# Nanobody replacements against a DUF4329 domain-containing protein

The starting design is a 112-residue nanobody (VHH) that meets its target, a bacterial DUF4329 domain-containing protein, with all three CDRs and part of its framework. All structures and outcomes here come from comparing computer predictions, not from measurement.

Target sequence: MLAALTLIALSLLLHGPTATLPPQSEHAAALQWLARAQRLSFATDREYCGYLGRTAEGEIGFTQMQRGGHDGCTPLLPDTGLKLIASMHTHGAYDPDVPAEFPTALDIASDAREGVNGYISTPGGRLWYVDGTAQVAIQLCGLGCMPQDPAFHAGDDGPIRMTYSRAQLLRLEASH

Starting design: EVQLVESGGGLVQAGGSLRLSCVASGITISGRLMAWYRQPPGNERDWVATIYGTLPIYADSVKGRFTVSRDNAKNTLYLQMNSLEPEDTATYYCWDVQAQIWGQGTLVTVSS

A model of the two together, with the target as the first chain:
């Protein structure tokens, strides 16, 4: 009985959270935008951010790309002509002392509060998608998928899961 | 319930080709975000390729040599591997993002 309950609990911990995937056209647009932002991040040692949205005609549009700081970026709110779908930001340049290869709990919480989803690119070139409603992040593609910081060294952030819930990230951040 | 089963691995000489298959059951793979990963002996799983709808993305180390595709009628994901190098030796896994499952893997050994 105790071993069975332990196995069930472990199985639940090993199964990642579920999210709704973005439409393919949105994914492609975010990928192109973030590939540009990645190169800027590595050149300036800063985060870059913006929003992806739709015009009244249903076309994909973007807010103006913003340069942030070393550990954060606040995108500009759009005018009334753009209905927000997702935030986008880079996690800056590689820093061996900063766990930047996966989202933070705040990244998920911010998207949830704004009623949007999110896209995040990392110094190692991973691409993450945040389902703001489900409060879960999914790795869409791995190391080197996006431009990678030439200074990047793998392994500094420990094992990187394929998915994270906000709750899982809160626990990871509390243990630091 | 949901299962992914890889096959098509084996021993091949450098410069050769292999096609890996990942047969899915319990889900319909059409349009899904799926990926290939590989695990070299004694190492972590490395990303190889991702496909979402008709958009494939490849790791730099395999770009131009590997092609990911799917056959919806057979509910099967493929990895065509050409110009194989000894550094391609690994156990290859397929991954489905929504189901959050791995296949069992298929071993590829590239001899020099």
């Amino acid at each position: 009985m105790l071993a069975a309950l332990t196995l069930i609990a472990l199985s639940l911990l090993l199964h990642g959270p579920t999210a709704t995937l973005p439409p393919q056209s949105e994914h492609a647009a975010a990928l192109q935008w973030l590939a540009r932002a990645q190169r800027l991040s590595f050149a300036t040692d800063r985060e870059y951010c913006g929003y992806l949205g739709r015009t009244a005609e249903g076309e994909i549009g973007f807010t103006q790309m913003q340069r942030g700081g070393h550990d954060g970026c606040t995108p500009l709110l759009p005018d009334t002509g753009l209905k927000l779908i997702a935030s986008m930001h880079t996690h800056g340049a590689y820093d061996p002392d900063v766990p930047a290869e996966f989202p933070t709990a705040l990244d998920i919480a911010s998207d949830a509060r704004e009623g949007v989803n999110g896209y995040i690119s990392t110094p190692g070139g991973r691409l993450w998608y945040v389902d703001g409603t489900a409060q879960v992040a999914i790795q869409l593609c791995g190391l080197g998928c996006m431009p990678q910081d030439p200074a990047f060294h793998a392994g500094d952030d420990g094992p990187i899961r394929m998915t994270y819930s906000r709750a899982q990230l809160l626990r990871l951040e509390a243990s630091h | 319930e949901v299962q992914l089963v890889e096959s098509g691995g084996g021993l091949v000489q450098a410069g050769g080709s292999l096609r890996l298959s990942c047969v899915a059951s319990g889900i319909t793979i059409s349009g899904r975000l799926m990926a290939w990963y590989r695990q070299p002996p004694g190492n972590e799983r490395d990303w190889v390729a991702t496909i979402y709808g008709t958009l494939p993305i490849y790791a730099d180390s395999v770009k131009g040599r590997f092609t990911v595709s799917r056959d919806n009628a057979k509910n099967t994901l493929y990895l065509q591997m050409n110009s194989l190098e000894p550094e391609d030796t690994a156990t290859y896994y397929c991954w489905d993002v929504q189901a959050q499952i791995w296949g069992q893997g298929t071993l590829v050994t590239v001899s020099s």

Numbering runs sequentially along each chain, not by an antibody scheme. The binder's L33 (CDR1) and Q98 (CDR3) rest against target L21. Y52 (CDR2) lies along target P22, P23, Q24 and H27, hydrogen-bonding to the P22 backbone. Framework W47 covers target C141, G142 and C145, while framework Y37 and W102 join W95 (CDR3) around target M162. Also in CDR3, V97 meets target I138, and Q100 reaches target G16, P17 and T163.

Each round makes one replacement in the reference, the best design so far.

## Round 1: Q100L

Once Q100L is introduced, the predicted interaction weakens sharply. The binder's glutamine hydrogen-bonds to the backbone of target P17, which a leucine side chain cannot do. The variant has no reliable placement, suggesting that this CDR3 position prefers a polar residue.

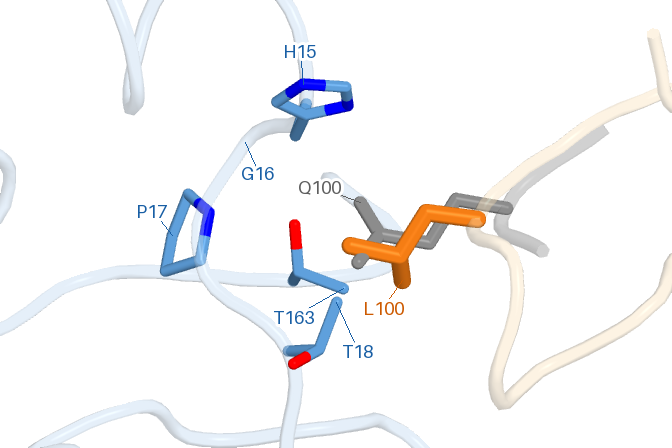
Q100L near target H15, G16, P17, T18 and T163, with the old side chain gray, the new one orange and target residues blue. Throughout, dashed lines are the polar contacts of just the one model drawn; a bond that most other predictions lack is treated as absent in the text.

## Round 2: I57L

Set against the reference, the I57L variant is predicted to be a roughly equivalent binder. In CDR2, isoleucine only grazes target H27, L31 and C145, whereas leucine sits against L31, C141 and C145. Either isomer seems to suit this hydrophobic patch, and I57 stays.

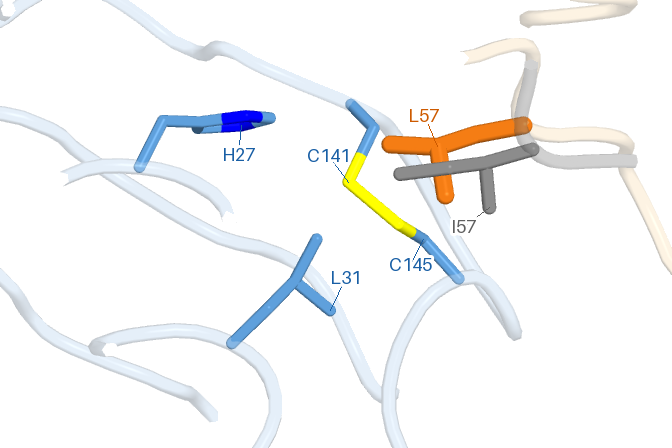
I57L beside target H27, L31, C141 and C145.

## Round 3: Q98K

With Q98K, the prediction is much stronger binding. Glutamine leans on target L21, while lysine only brushes T18 and L21, and the binder's V97 now settles against L21. That hydrophobic pairing may help, though the contacts hardly explain so large a gain. Q98K is carried forward.

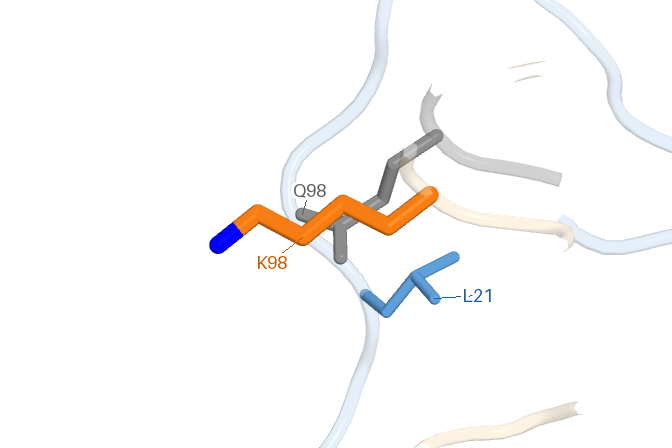
Q98K beside target L21.

## Round 4: Q100L

Q100L, now made alongside K98, is expected to bind far worse. Here the binder's Q100 contacts only target T163, yet leucine again leaves the pose uncertain. Loss of the P17 hydrogen bond therefore cannot account for both results.

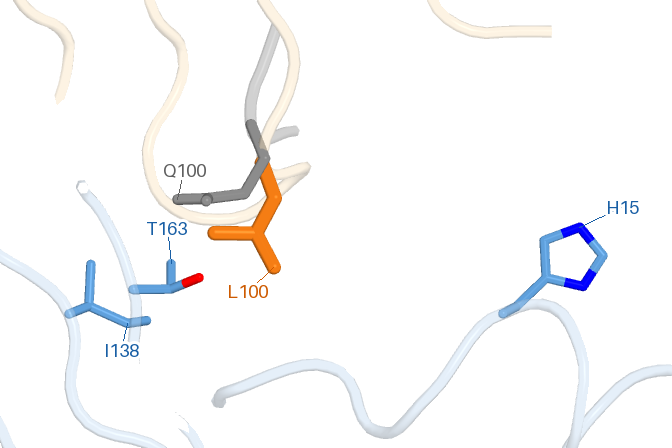
Q100L near target H15, I138 and T163.

## Round 5: V97I

Once V97I is in place, modelled binding falls steeply. Valine lies against target L21, but with isoleucine no dependable complex emerges. Both are hydrophobic and β-branched, so the extra carbon may be too much for this part of CDR3.

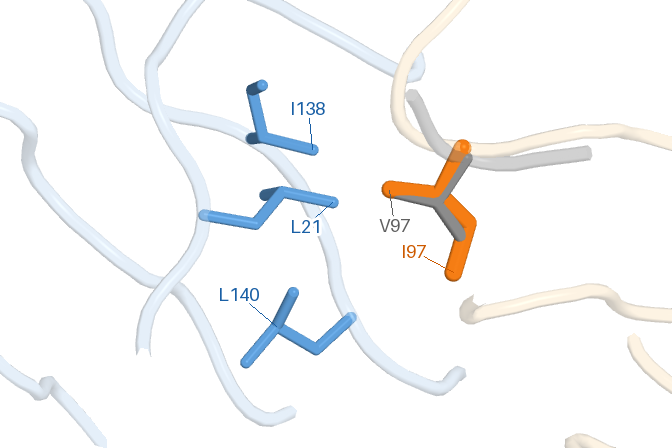
V97I among target L21, I138 and L140.

## Round 6: A59E

Relative to the reference, A59E is predicted to be a much weaker binder. A59, on the CDR2 side, has no consistent target contact, so no lost contact explains why the variant cannot be placed with confidence. A charge near the hydrophobic target L143 may be unwelcome.

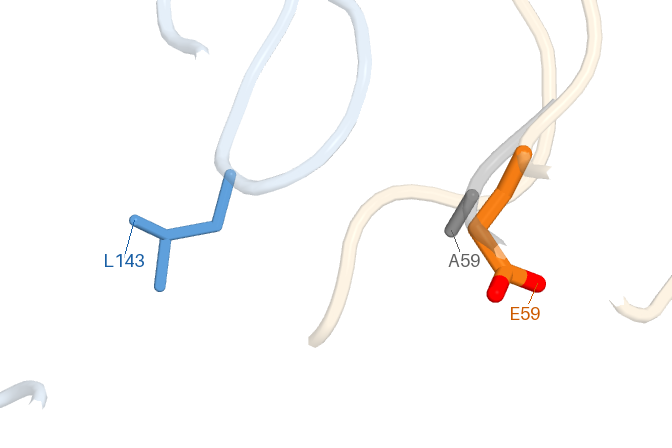
A59E near target L143.

## Round 7: G53A

For G53A, the computed result is far poorer binding. Glycine and alanine both just skim target Q24, but the surrounding CDR2 contacts change. The binder's T50 gains a hydrogen bond to the target L140 backbone, Y52 meets target P22 and L55 meets Q24, while Y52 loses its backbone hydrogen bond to Q24. The loop may need glycine's conformational freedom.

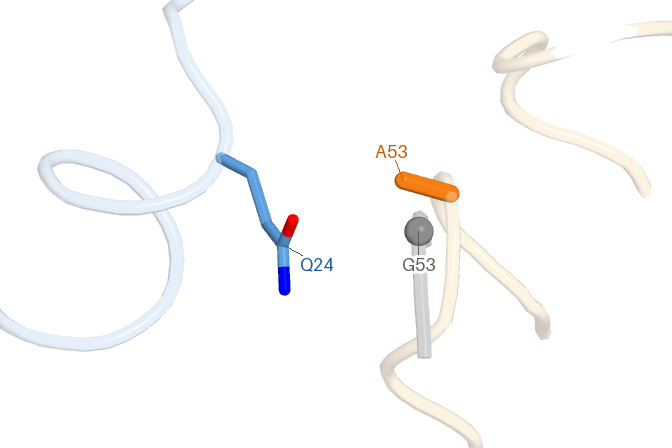
G53A beside target Q24.

## Round 8: Y52E

The Y52E variant is expected to bind far less well. Tyrosine lies across target P23, Q24 and H27 and hydrogen-bonds to the P22 backbone and, through its own backbone, to Q24. Glutamate gives no trustworthy pose, probably because a flexible, charged chain cannot stand in for a flat ring.

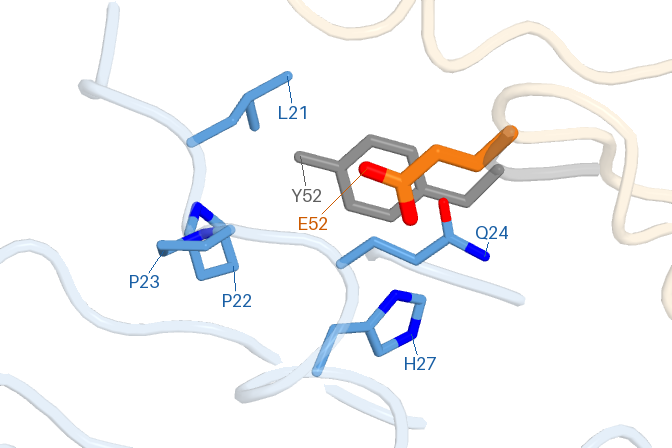
Y52E beside target L21, P22, P23, Q24 and H27.

## Round 9: M34A

Introducing M34A greatly weakens the predicted interaction. Neither side chain makes steady target contact. Elsewhere, the binder's R32 and Y52 gain target L21 and T50 bonds to the L140 backbone. However, Y52 loses target P23 and its backbone bond to Q24, and I57 loses C145. Position 34 of a VHH usually points into the core, so shrinking it may unsettle the loops.

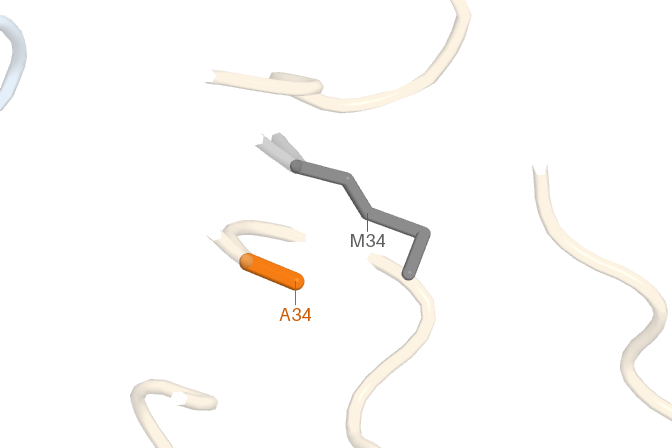
M34A, with no target residue close enough to be drawn.

## Round 10: W95D

Compared with the reference, W95D is a far weaker binder in the model. The CDR3 tryptophan presses against target M162, and with aspartate the pose becomes unreliable. A small, charged side chain presumably cannot supply the broad nonpolar surface that suits methionine.

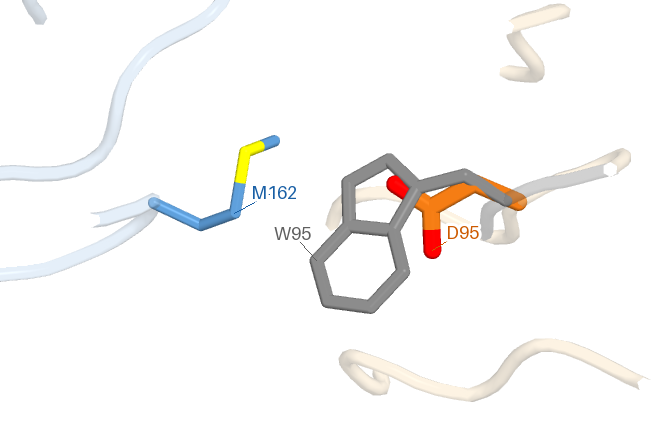
W95D near target M162, with the variant laid onto the earlier design's pose.

## Round 11: G53H

With G53H, the prediction is weaker binding. Histidine makes fuller contact with target Q24 than glycine does, but the binder's Y52 again loses its backbone bond to Q24. Histidine costs less than alanine, so backbone shape is a likelier explanation than bulk alone.

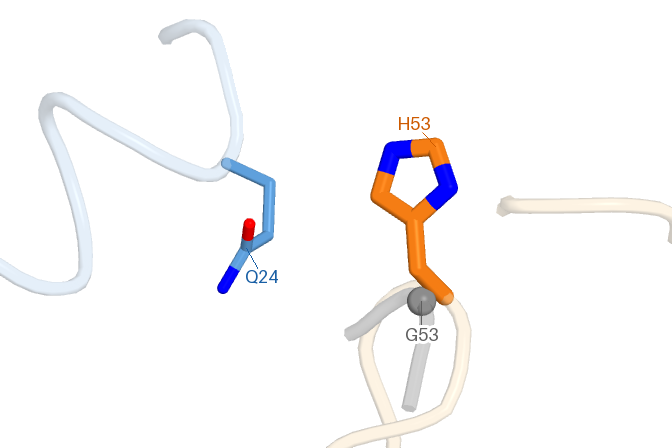
G53H beside target Q24.

## Round 12: I57M

The I57M variant is expected to bind much worse. Methionine keeps isoleucine's contacts with target L31 and C145 and adds H27 and C141. Meanwhile, the binder's Y52 loses target P23 and its backbone bond to Q24, and V97 leaves L21. The longer side chain may gain its contacts by displacing more useful ones.

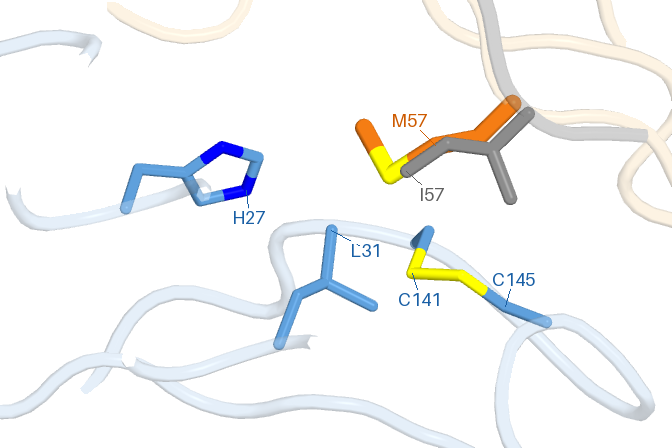
I57M beside target H27, L31, C141 and C145.

## Round 13: Y52I

Once Y52I is introduced, the predicted interaction weakens. Isoleucine retains only target H27, giving up tyrosine's contacts with P22, P23 and Q24. New hydrogen bonds from the binder's T50 to the target L140 backbone and from T54 to Q24 apparently do not make up for the ring.

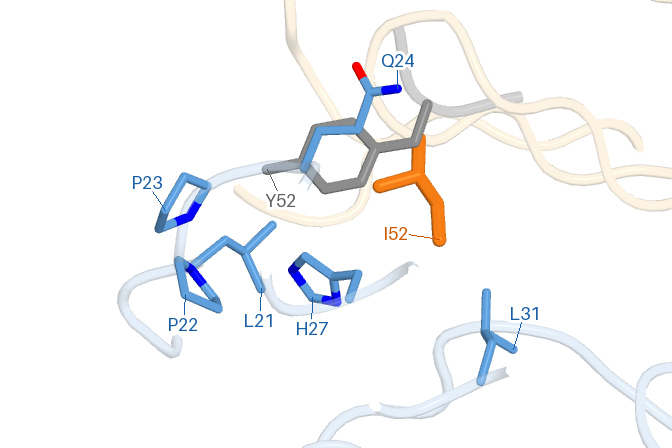
Y52I beside target L21, P22, P23, Q24, H27 and L31.

## Round 14: Y52H

Set against the reference, Y52H is predicted to be a far stronger binder. Histidine keeps the bond to the target P22 backbone and the contacts with P23, Q24 and H27, and trades the backbone bond to Q24 for a hydrogen bond to H27. The binder's I57 loses target C145, while T50 and T54 gain the same bonds as with Y52I. The advantage therefore seems to lie in a compact ring that both fits and hydrogen-bonds. Y52H joins Q98K in the reference.

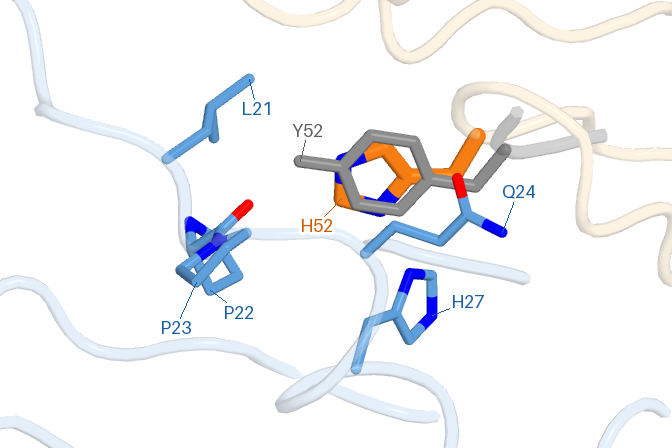
Y52H beside target L21, P22, P23, Q24 and H27.

## Round 15: T50K

For T50K, computed binding is much poorer. The CDR2 threonine hydrogen-bonds to the backbone of target L140, and the lysine variant finds no convincing position. A long, charged side chain probably does not fit so close to the target strand.

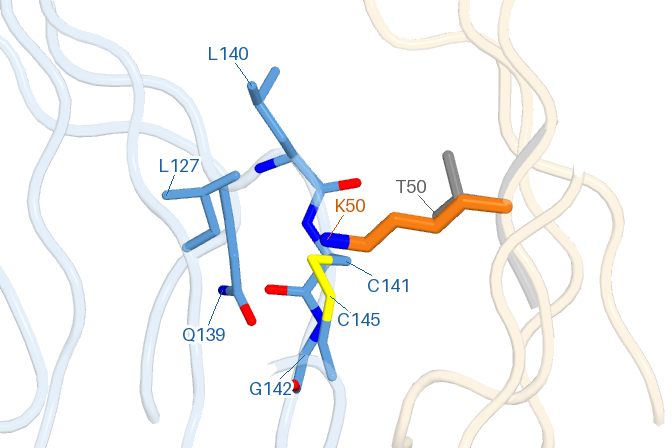
T50K near target L127, Q139, L140, C141, G142 and C145, with the variant laid onto the earlier design's pose.

## Round 16: H52S

The H52S variant is expected to bind far worse. Histidine spans target P22 through Q24 and H27, whereas serine yields no well-defined complex. Serine can hydrogen-bond but likely lacks the reach and surface needed here.

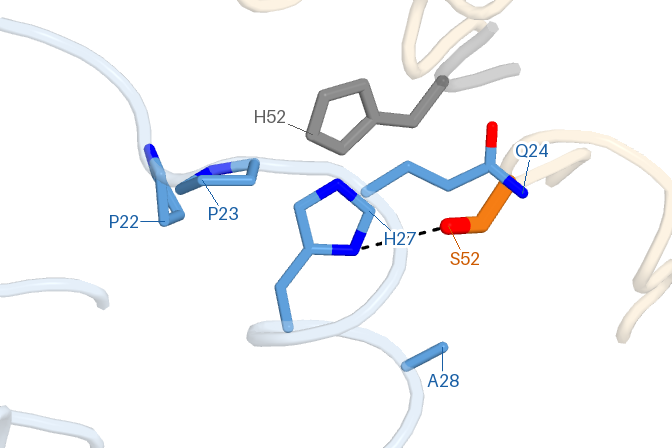
H52S near target P22, P23, Q24, H27 and A28.

## Round 17: H52L

Once H52L is introduced, predicted binding drops sharply. Leucine touches only target H27 and forms neither of histidine's hydrogen bonds. The binder's I57 regains target C145, but L55 loses A28. As with isoleucine, hydrophobic bulk alone seems insufficient.

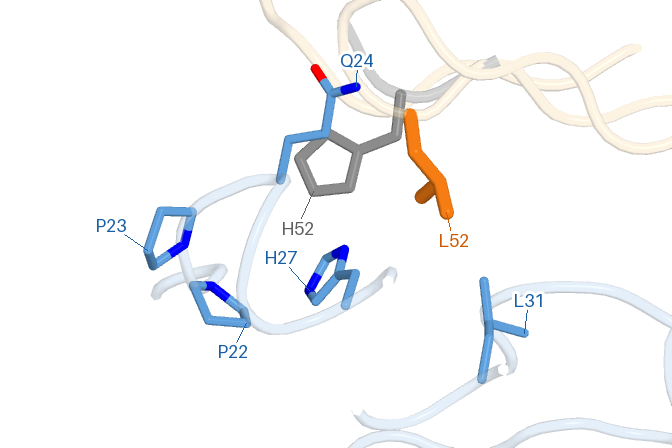
H52L beside target P22, P23, Q24, H27 and L31.

## Round 18: L33H

Next to the reference, L33H is a weaker binder in the model. Leucine rests on target L21, while histidine instead contacts L140 and hydrogen-bonds to its backbone. The new bond seems not to repay the lost leucine pairing.

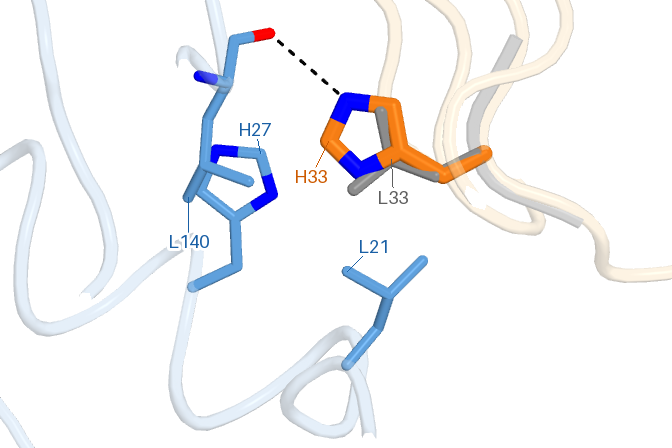
L33H among target L21, H27 and L140.

## The final design

The best design carries Q98K and Y52H. It has a confidently modelled interface and is predicted to bind far better than the start.

Final design: EVQLVESGGGLVQAGGSLRLSCVASGITISGRLMAWYRQPPGNERDWVATIHGTLPIYADSVKGRFTVSRDNAKNTLYLQMNSLEPEDTATYYCWDVKAQIWGQGTLVTVSS

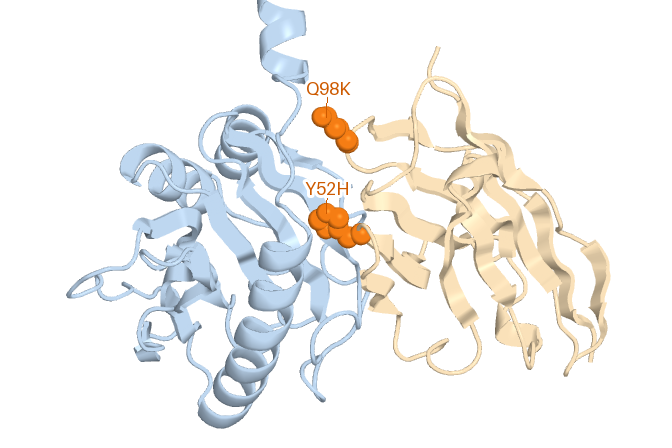
The whole final complex, with the target pale blue, the binder pale orange and the side chains that differ from the start as orange spheres.

## What the target wants from a binder

The predictions favor a hydrogen-bonding ring at binder position 52, against target P22, P23, Q24 and H27. Histidine does best, then tyrosine, while the aliphatic, small and acidic residues tried all do worse. Nearby, T50 bonds to the target L140 backbone, T54 bonds to Q24, and L55 lies against Q24 and A28.

The hydrophobic patches call for nonpolar partners: L33 and V97 at target L21, I57 at L31, and W95 at M162. Leucine at 57 looks equivalent in the starting design. Framework Y37 and W102 at target M162, and W47 at C141, G142 and C145, persist but are untested. In CDR3, lysine is favored over glutamine at 98, and glutamine over leucine at 100.

The predictions also favor keeping the binder's G53, M34 and A59, despite their little or no target contact. They argue against the charges tried at 50, 59 and 95, the larger isoleucine at 97 and the longer methionine at 57. Extra contacts do not by themselves improve predicted binding, especially when established ones are lost in exchange.